# Reading the interface between a minibinder and a class E sortase

We start with a 72-residue minibinder of three helices, set against a class E sortase from an Acidimicrobiia bacterium.

Target sequence: MPDVVELPEPAPTPADPEAPEPVVELGSIAIPAIGIERTLFEGIRIPTYDLGPGHWPGTAMPGRIGNMVIGGHRTSRNADFYALDQLRPGDEMLVTDAKGRTFRYVVERSEITDPLAALRIVNQTPDKTATLFACHPPGEITQRIVVHLALMP

Starting binder: SREELRREIAEEIEEYRRSARERLSKKEREVFDRQVDELFREYLSSPDAGSEAAHREFIEKLRRLHVLFSRI

The predicted pose of the binder on its target:
């Protein structure tokens, strides 16, 4: 019999993206090609992004089956994802969890899309992938830059 | 009822649009409104439009759109 793969289920999305939420640290994220080294937080509200990159609750955790979705500010506050447009296929992202385990993802492709089309990034599939997003172009909010990565063996 | 749920969605959309007028430029509002309209058209074309399940799915998508349209 084939094995059943259970996909993570994204948490219900909050109604107010600007309301406060608990500060929860998940670990760290590094992207050497663009000089990123940051604490990774849990959450998709603006106050979380003001602290650092935020993992979309309920999407895949580091190293797990599904799509790990992480957002960050393009130009506001620390502008953690300012240089996201400089990532190229083959660049690496290192995510270290709270237990000190480090997972390596490799950039496969990037795209510029509108927010409605970007809804699909939250959908989970049985692959081991990650997706980063931020506003595009810098200083504007009408589009998103979206970077797709795959977990390295 | 189906008509009651549809009216509730329309009111929810209008509340998001009212909030956007306070935070967004005219150009940004036009983009946002166009995308909300497209999402609502998808809902209306659904065979189970008006059901509680379709209502919850639409609200979740609208909230995700709001997150993905936030100033980040």
């Amino acid at each position: 019999m084939p094995d059943v793969v259970e996909l993570p289920e994204p948490a219900p999305t909050p109604a107010d993206p600007e309301a406060p939420e608990p500060v929860v640290e998940l670990g760290s994220i590094a992207i050497p090609a663009i000089g990123i080294e940051r604490t990774l937080f849990e959450g998709i509200r603006i106050p979380t992004y003001d602290l650092g990159p935020g993992h979309w609750p309920g999407t895949a955790m580091p190293g797990r089956i599904g799509n790990m979705v992480i957002g960050g500010h393009r130009t506001s506050r620390n502008a953690d994802f300012y240089a996201l447009d400089q990532l190229r296929p083959g660049d690496e992202m290192l995510v270290t969890d709270a237990k000190g385990r480090t997972f390596r993802y490799v950039v496969e492709r990037s795209e510029i899309t509108d927010p409605l089309a970007a809804l699909r990034i939250v959908n989970q599939t049985p692959d081991k992938t990650a997706t980063l997003f931020a506003c595009h172009p810098p200083g504007e909010i009408t589009q998103r830059i979206v970077v797709h990565l795959a977990l390295m063996p | 009822s189906r008509e009651e749920l549809r009216r509730e969605i329309a009111e929810e959309i209008e509340e998001y649009r009212r909030s956007a007028r306070e935070r967004l430029s005219k150009k940004e509002r036009e983009v946002f409104d166009r995308q909300v309209d497209e999402l609502f058209r998808e809902y209306l074309s659904s065979p189970d439009a008006g059901s509680e399940a379709a209502h919850r799915e639409f609200i979740e998508k609208l909230r995700r759109l709001h997150v993905l349209f936030s100033r980040i």

The binder's third helix supplies most of the contacts. Its Glu60 hydrogen-bonds to target Thr13, Val67 rests against target Ile44 and Trp56, and Leu68 lies among target Trp56, Pro115, Ala118, Leu119 and Phe133. The second helix covers target Leu116, Ile141 and Thr142, while Arg23 in the first pairs with target Glu18.

All structures and outcomes here are computed, and no affinity is measured. Each variant is compared with the parent sequence, the best design up to that point. The changed residues are always the binder's.

## His55 to Gln, Val67 to Leu, Ser70 to Thr

Are these changes favourable for binding? They are predicted to be neutral, so the parent stays. Leu67 keeps valine's contacts and extends to target Thr13, Pro14 and Pro17. Thr70 adds target Pro17 and Ile46, while position 55 remains off the interface. Binder Leu68 loses target Trp56, which may offset the extra contact.

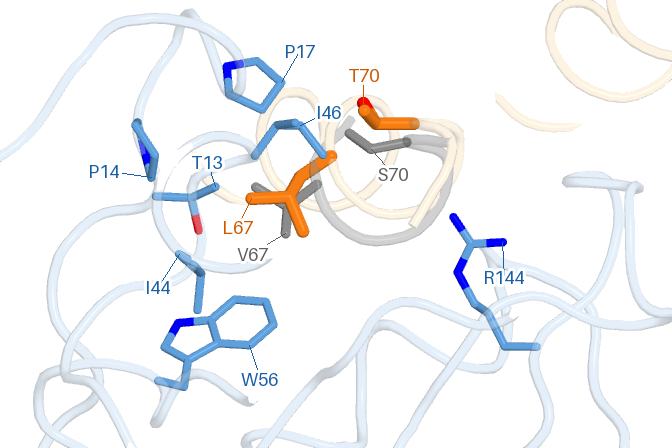
Val67 to Leu and Ser70 to Thr near target Pro17, Ile44, Ile46 and Trp56, with old side chains gray, new ones orange and target residues blue. Here and below, any dashes link polar atoms that lie close in one sampled model; the text follows the consensus of the predictions, so the two can differ.

## Arg63 to Glu, Val67 to Ile

What do Glu63 and Ile67 do to recognition of the target? Predicted recognition suffers, and neither is kept. Position 63 gives up target Ala15. Ile67 reaches target Thr13 and Pro17 but loses Trp56, a broad aromatic surface well suited to a hydrophobic partner. Either loss could matter.

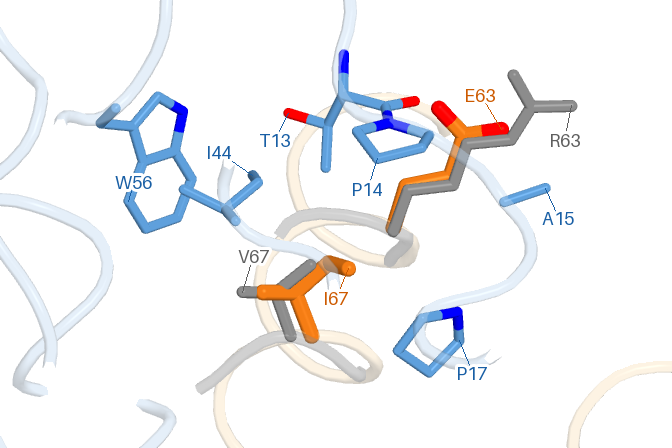
Val67 to Ile and Arg63 to Glu beside target Thr13, Ala15, Pro17 and Trp56.

## Glu11 to Arg, Glu15 to Arg

Is reversing these charges a gain or a loss? The prediction is a wash, and the parent stands. Neither first-helix glutamate holds the target steadily, and of the arginines only Arg15 grazes it, at Ala15.

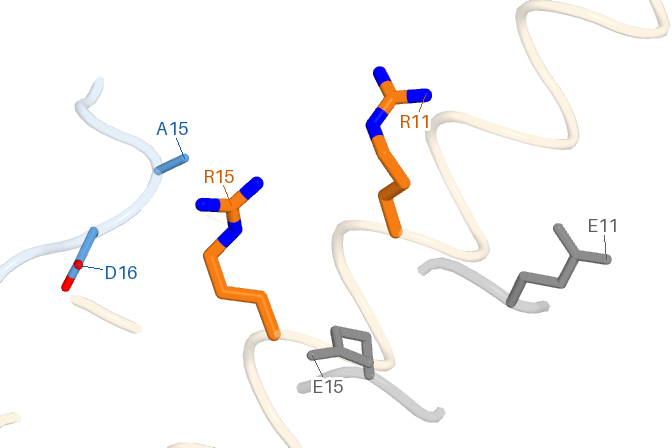
Glu15 to Arg and Glu11 to Arg, with target Ala15 and Asp16.

## Arg64 to Lys, Arg71 to Val

Do Lys64 and Val71 favour binding? Their computed effect is neutral, so we keep the parent. Lysine preserves both the charge and the contacts with target Thr13, Trp56 and Val122. Position 71, in the tail, trades target Ile141 for Tyr49, Gly72, Phe133 and Ala134. Binder Lys27 gains a salt bridge to target Glu140, but Ser70 loses its hydrogen bond to target Arg144, so the exchanges may cancel.

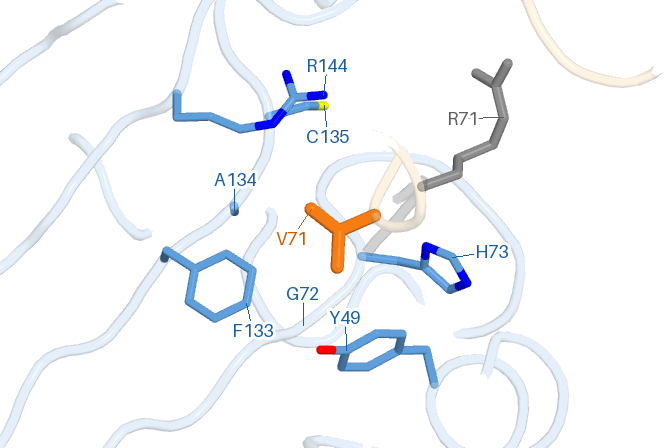
Arg71 to Val near target Tyr49, Phe133 and Ala134, with the old binder laid onto the new pose.

## Ser46 to Arg, Val67 to Leu

How does recognition respond to Arg46 with Leu67? It looks essentially the same in the model, and the parent remains. Loop position 46 has no steady target contact either way. Leu67 adds target Thr13 to Ile44 and Trp56, while binder Leu68 again lets go of that tryptophan.

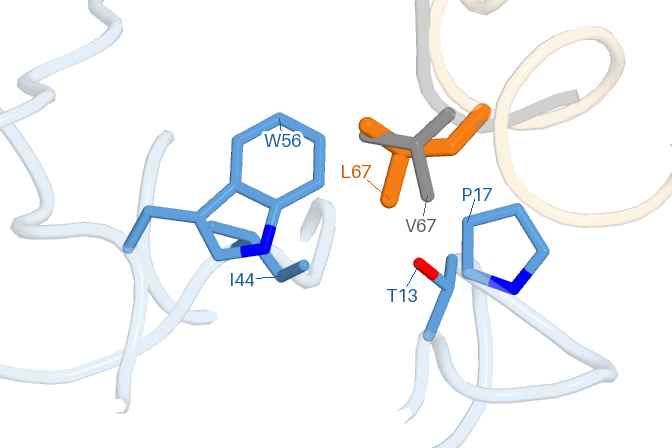
Val67 to Leu among target Thr13, Pro17, Ile44 and Trp56.

## Val31 to Lys, Val67 to Leu

Is Lys31 with Leu67 a gain or a loss? It is a predicted gain, and this variant becomes the parent. In the second helix, Val31 simply leans on target Thr142. Lysine keeps that contact, hydrogen-bonds to the Thr142 backbone and forms a salt bridge with target Asp114. Leu67 adds target Thr13 and Pro17. Since the earlier Leu67 variants are neutral, lysine is the likelier cause, although it is not tested alone.

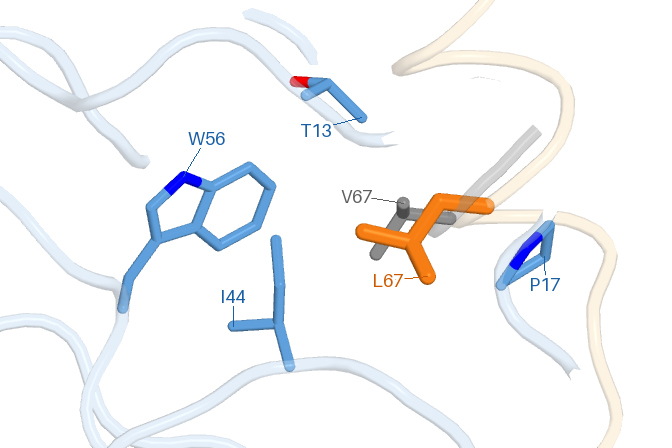
Val67 to Leu against target Thr13, Pro17, Ile44 and Trp56.

## Tyr16 to Arg, Glu28 to Arg

Are arginines at these positions favourable? No, they are predicted to be unfavourable, and both are dropped. Position 16 still hydrogen-bonds to the backbone of target Ala15, and position 28 still touches target Ile141. Binder Ile72 loses target His73, but the contacts offer no clear explanation.

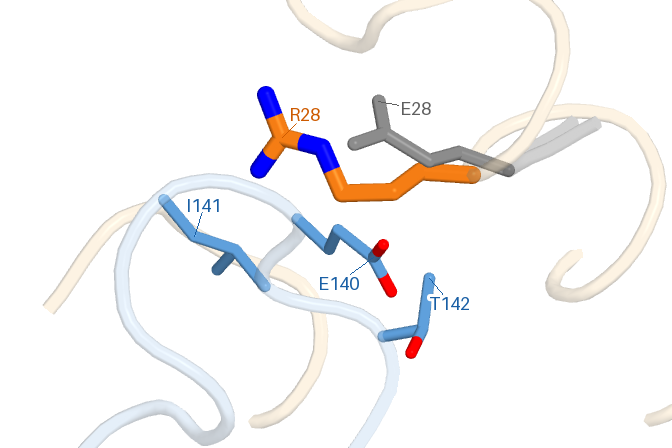
Glu28 to Arg beside target Glu140, Ile141 and Thr142.

## Leu65 to Tyr, Ile72 to Asp

What happens to recognition with Tyr65 and Asp72? It declines in the prediction, so the parent holds. Tyr65 meets target Pro115 and Leu116, as leucine does. The terminal Asp72 hydrogen-bonds with target Arg74, Thr75 and Ser76 but abandons isoleucine's contacts with Tyr49, His73 and Phe133. Polar bonds may be poor compensation for that hydrophobic packing.

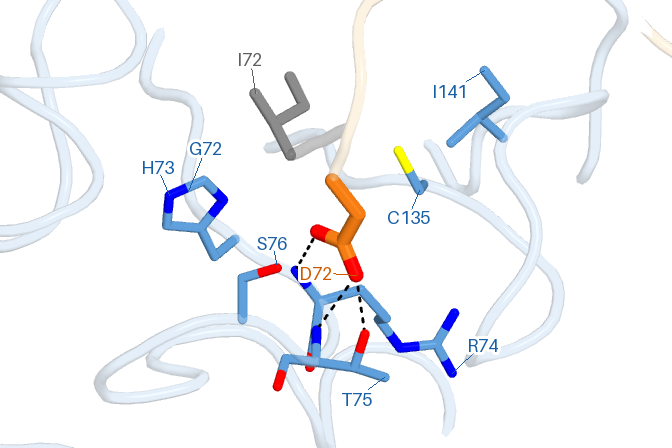
Ile72 to Asp near target His73, Arg74, Thr75, Ser76 and Cys135.

## Arg23 to Thr, Phe69 to Gln

Do we gain or lose with Thr23 and Gln69? The model suggests a loss, and neither is retained. The short threonine gives up arginine's faint contact with target Glu18. Gln69 still meets target Pro115, but a polar amide probably suits that ring less well than phenylalanine. Binder Gln35 also loses its hydrogen bond to the backbone of target Leu116.

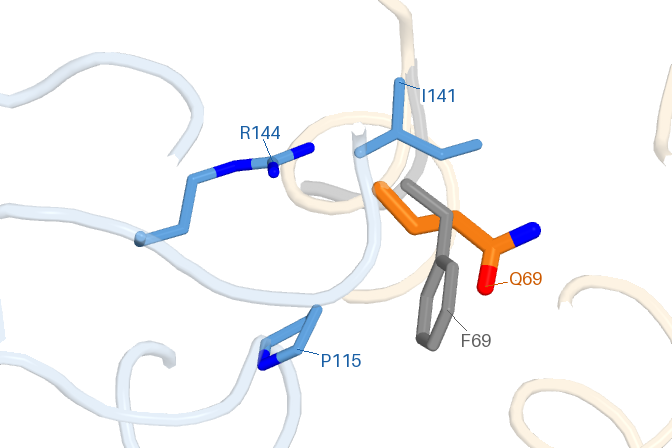
Phe69 to Gln with target Pro115, Ile141 and Arg144.

## Gln35 to Ile, Leu67 to Met

Do Ile35 and Met67 help binding? No, they are predicted to be strongly unfavourable, and the parent stays. Ile35 touches target Pro115 and Leu116, but its side chain cannot make glutamine's hydrogen bonds to Asp114 and the Leu116 backbone. Binder Lys31 loses its salt bridge too. Met67, like Ile67 earlier, misses target Trp56. Both sites plausibly contribute.

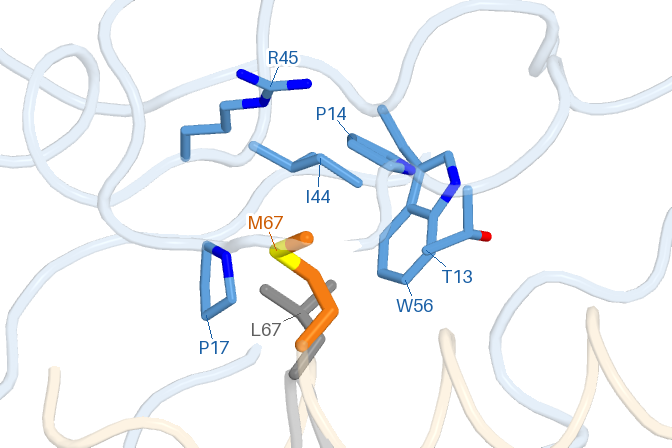
Leu67 to Met near target Thr13, Pro14, Pro17, Ile44 and Trp56.

## Arg64 to Tyr, Phe69 to Met

How well is the target recognised with Tyr64 and Met69? Far less well, by prediction, so both are discarded. Tyr64 gains target Leu116 and Ala118 but loses Val122 and arginine's hydrogen bond to the Leu119 backbone. Met69 leaves target Pro115 and only brushes Ile141. Second-helix contacts shift as well, suggesting a wider disturbance of the fit.

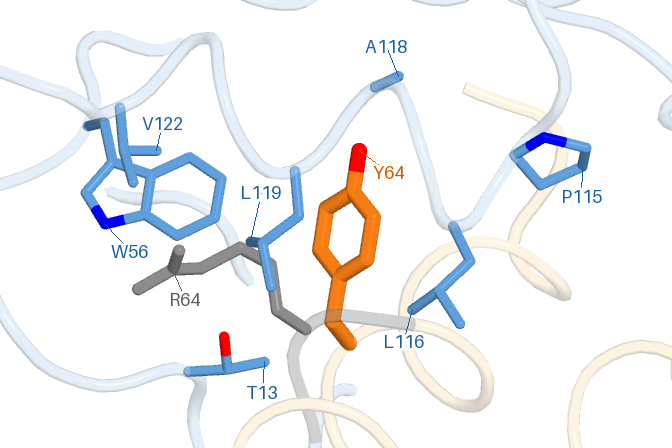
Arg64 to Tyr among target Trp56, Leu116, Ala118, Leu119 and Val122.

## His66 to Lys, Phe69 to Tyr

Is the Lys66 and Tyr69 variant a gain or a loss? It is a computed loss, leaving the parent in place. Lys66 keeps target Pro17 and hydrogen-bonds to the Ala15 backbone, while binder Tyr16 loses its own bond there. Tyr69 retains target Pro115. The cost may lie further away, where binder Lys31 no longer pairs with target Asp114.

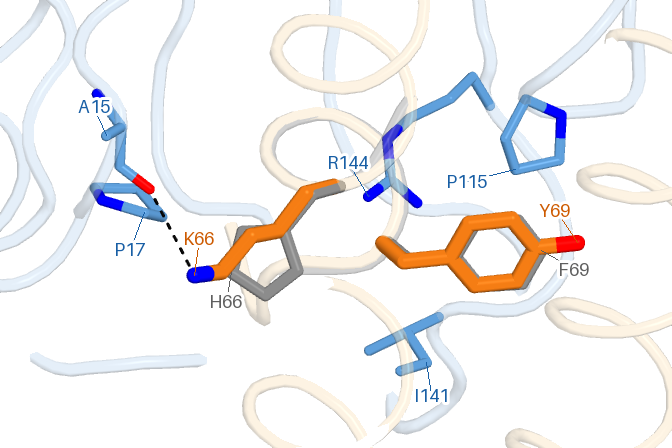
Phe69 to Tyr and His66 to Lys with target Ala15, Pro17 and Pro115.

## Glu15 to Arg, Arg23 to Lys

Are Arg15 and Lys23 favourable? Yes, the prediction favours them, and both enter the parent sequence. In the previous parent, Arg23 only skims target Glu18, whereas lysine forms a salt bridge with it. Position 15 makes no steady contact, so that ion pair is the more direct explanation, though the changes are not separated.

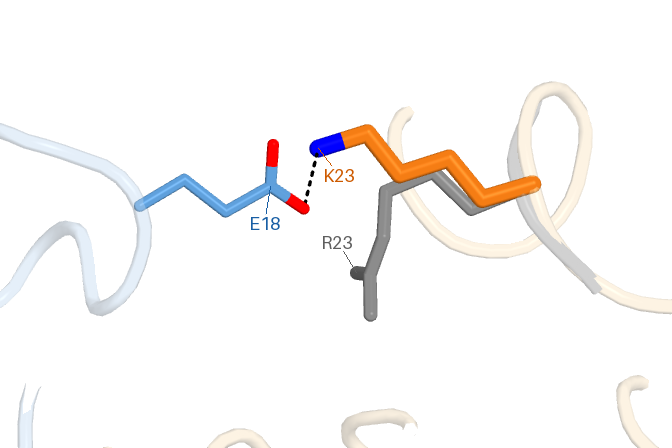
Arg23 to Lys beside target Glu18.

## Glu28 to Lys, Leu39 to Ile, Leu68 to His

What do these changes do to recognition? Predicted recognition falls sharply, and the parent is kept. The variant cannot be placed reliably, so we have only the old contacts. Glu28 touches target Ile141, Leu39 touches target Leu116, and Leu68 nestles among target Pro115, Ala118, Leu119 and Phe133. Polar histidine in that hydrophobic pocket is a reasonable suspect, but an unproven one.

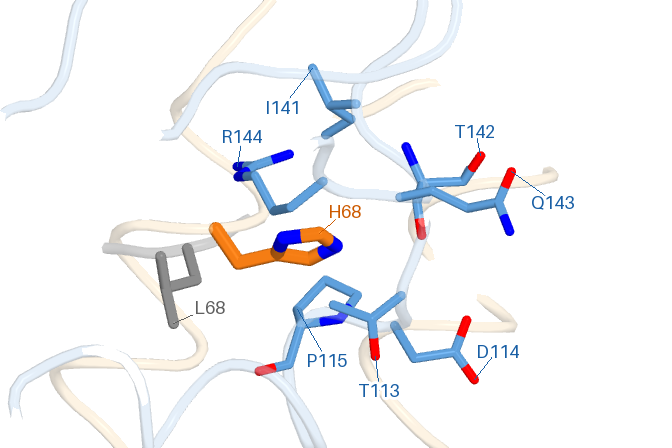
Leu68 to His near target Pro115 and Arg144, with the variant laid onto the earlier design's pose.

## Leu67 to Arg, Phe69 to Leu

Would you call Arg67 with Leu69 a gain or a loss? It is a large predicted loss, and we discard it. Again no dependable binding arrangement emerges. Leu67 occupies a largely nonpolar patch formed by target Thr13, Pro17, Ile44 and Trp56, where a long, charged arginine probably fits badly. Removing the aromatic ring of Phe69 from target Pro115 may add to the damage.

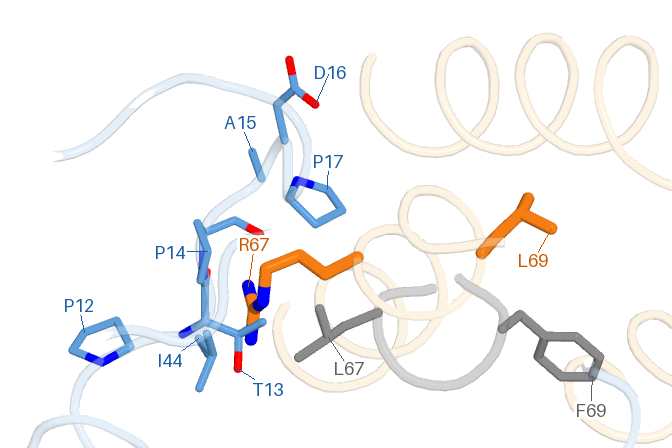
Leu67 to Arg and Phe69 to Leu, with the variant laid onto the earlier design's pose and target Thr13, Pro17 and Ile44 drawn.

## Glu28 to Asp, Glu60 to Ile

Are Asp28 and Ile60 good for binding? No, the computed effect is unfavourable, and the parent stands. Asp28 keeps target Ile141. Glu60 lies against target Pro12 and hydrogen-bonds to both the side chain and backbone of Thr13, while isoleucine manages only a glancing contact with Thr13. Losing this polar anchor is the likelier cause.

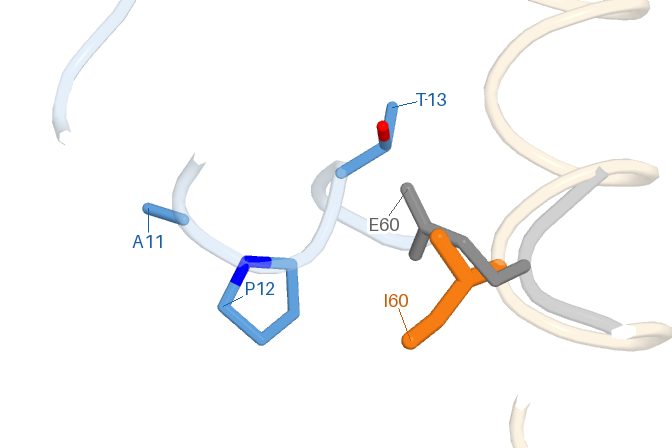
Glu60 to Ile beside target Ala11, Pro12 and Thr13.

## Ala10 to Glu, Leu24 to Lys, Phe40 to Tyr

How does recognition fare with Glu10, Lys24 and Tyr40? It is predicted to improve, and all are carried forward. Positions 10 and 40 have no steady target contact, and Lys24, in a loop, touches target Ile141 as leucine does. Binder Phe69 regains target Ile141 and Thr142. That may help, but the contacts do not reveal which change is responsible.

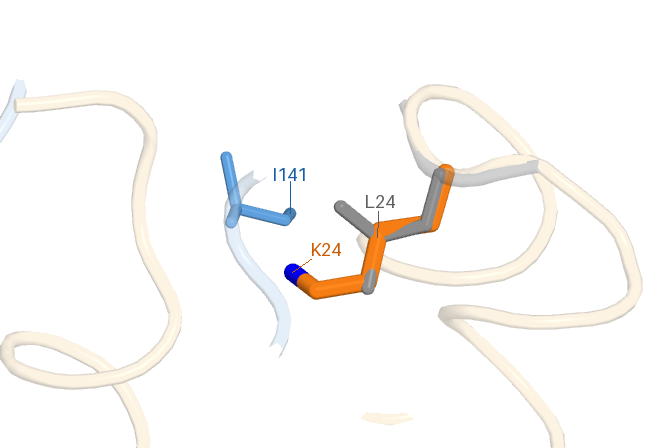
Leu24 to Lys against target Ile141.

## What this target wants from a binder

That last variant is the best overall, with a confidently modelled interface and far better predicted binding than the start.

Final binder: SREELRREIEEEIERYRRSAREKKSKKEREKFDRQVDELYREYLSSPDAGSEAAHREFIEKLRRLHLLFSRI

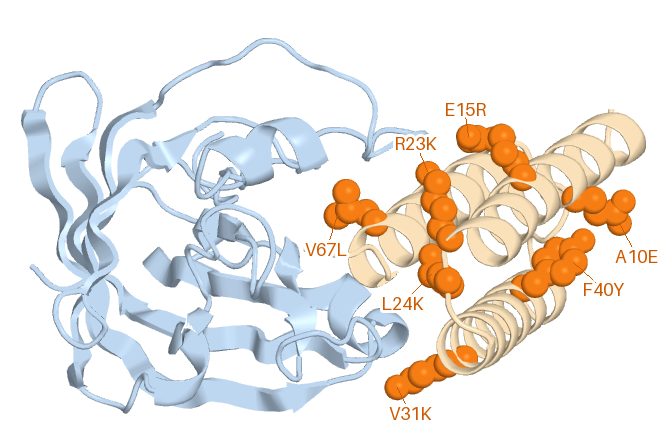
The final complex, with the target pale blue, the binder pale orange and side chains that differ from the start as orange spheres.

The predictions favour a hydrophobic centre at the end of the binder's third helix. Position 67 suits leucine or valine, which reach target Trp56. Leu68 fills the pocket by target Leu119 and Phe133, and Phe69 covers target Pro115. Every variant replacing Leu68 or Phe69 fares worse, though always with other changes present. In the tail, hydrophobic Ile72 appears preferable to aspartate.

Around this centre, they favour polar side chains with specific partners: Lys31 for target Asp114 and Thr142, Lys23 for target Glu18, Gln35 for the target Leu116 backbone, and Glu60 for target Thr13. Position 64 accepts a long, basic arginine or lysine beside target Trp56 and Val122.

The predictions argue against putting charged or polar groups into the hydrophobic centre, and against replacing the hydrogen-bonding side chains at 35 and 60 with nonpolar ones.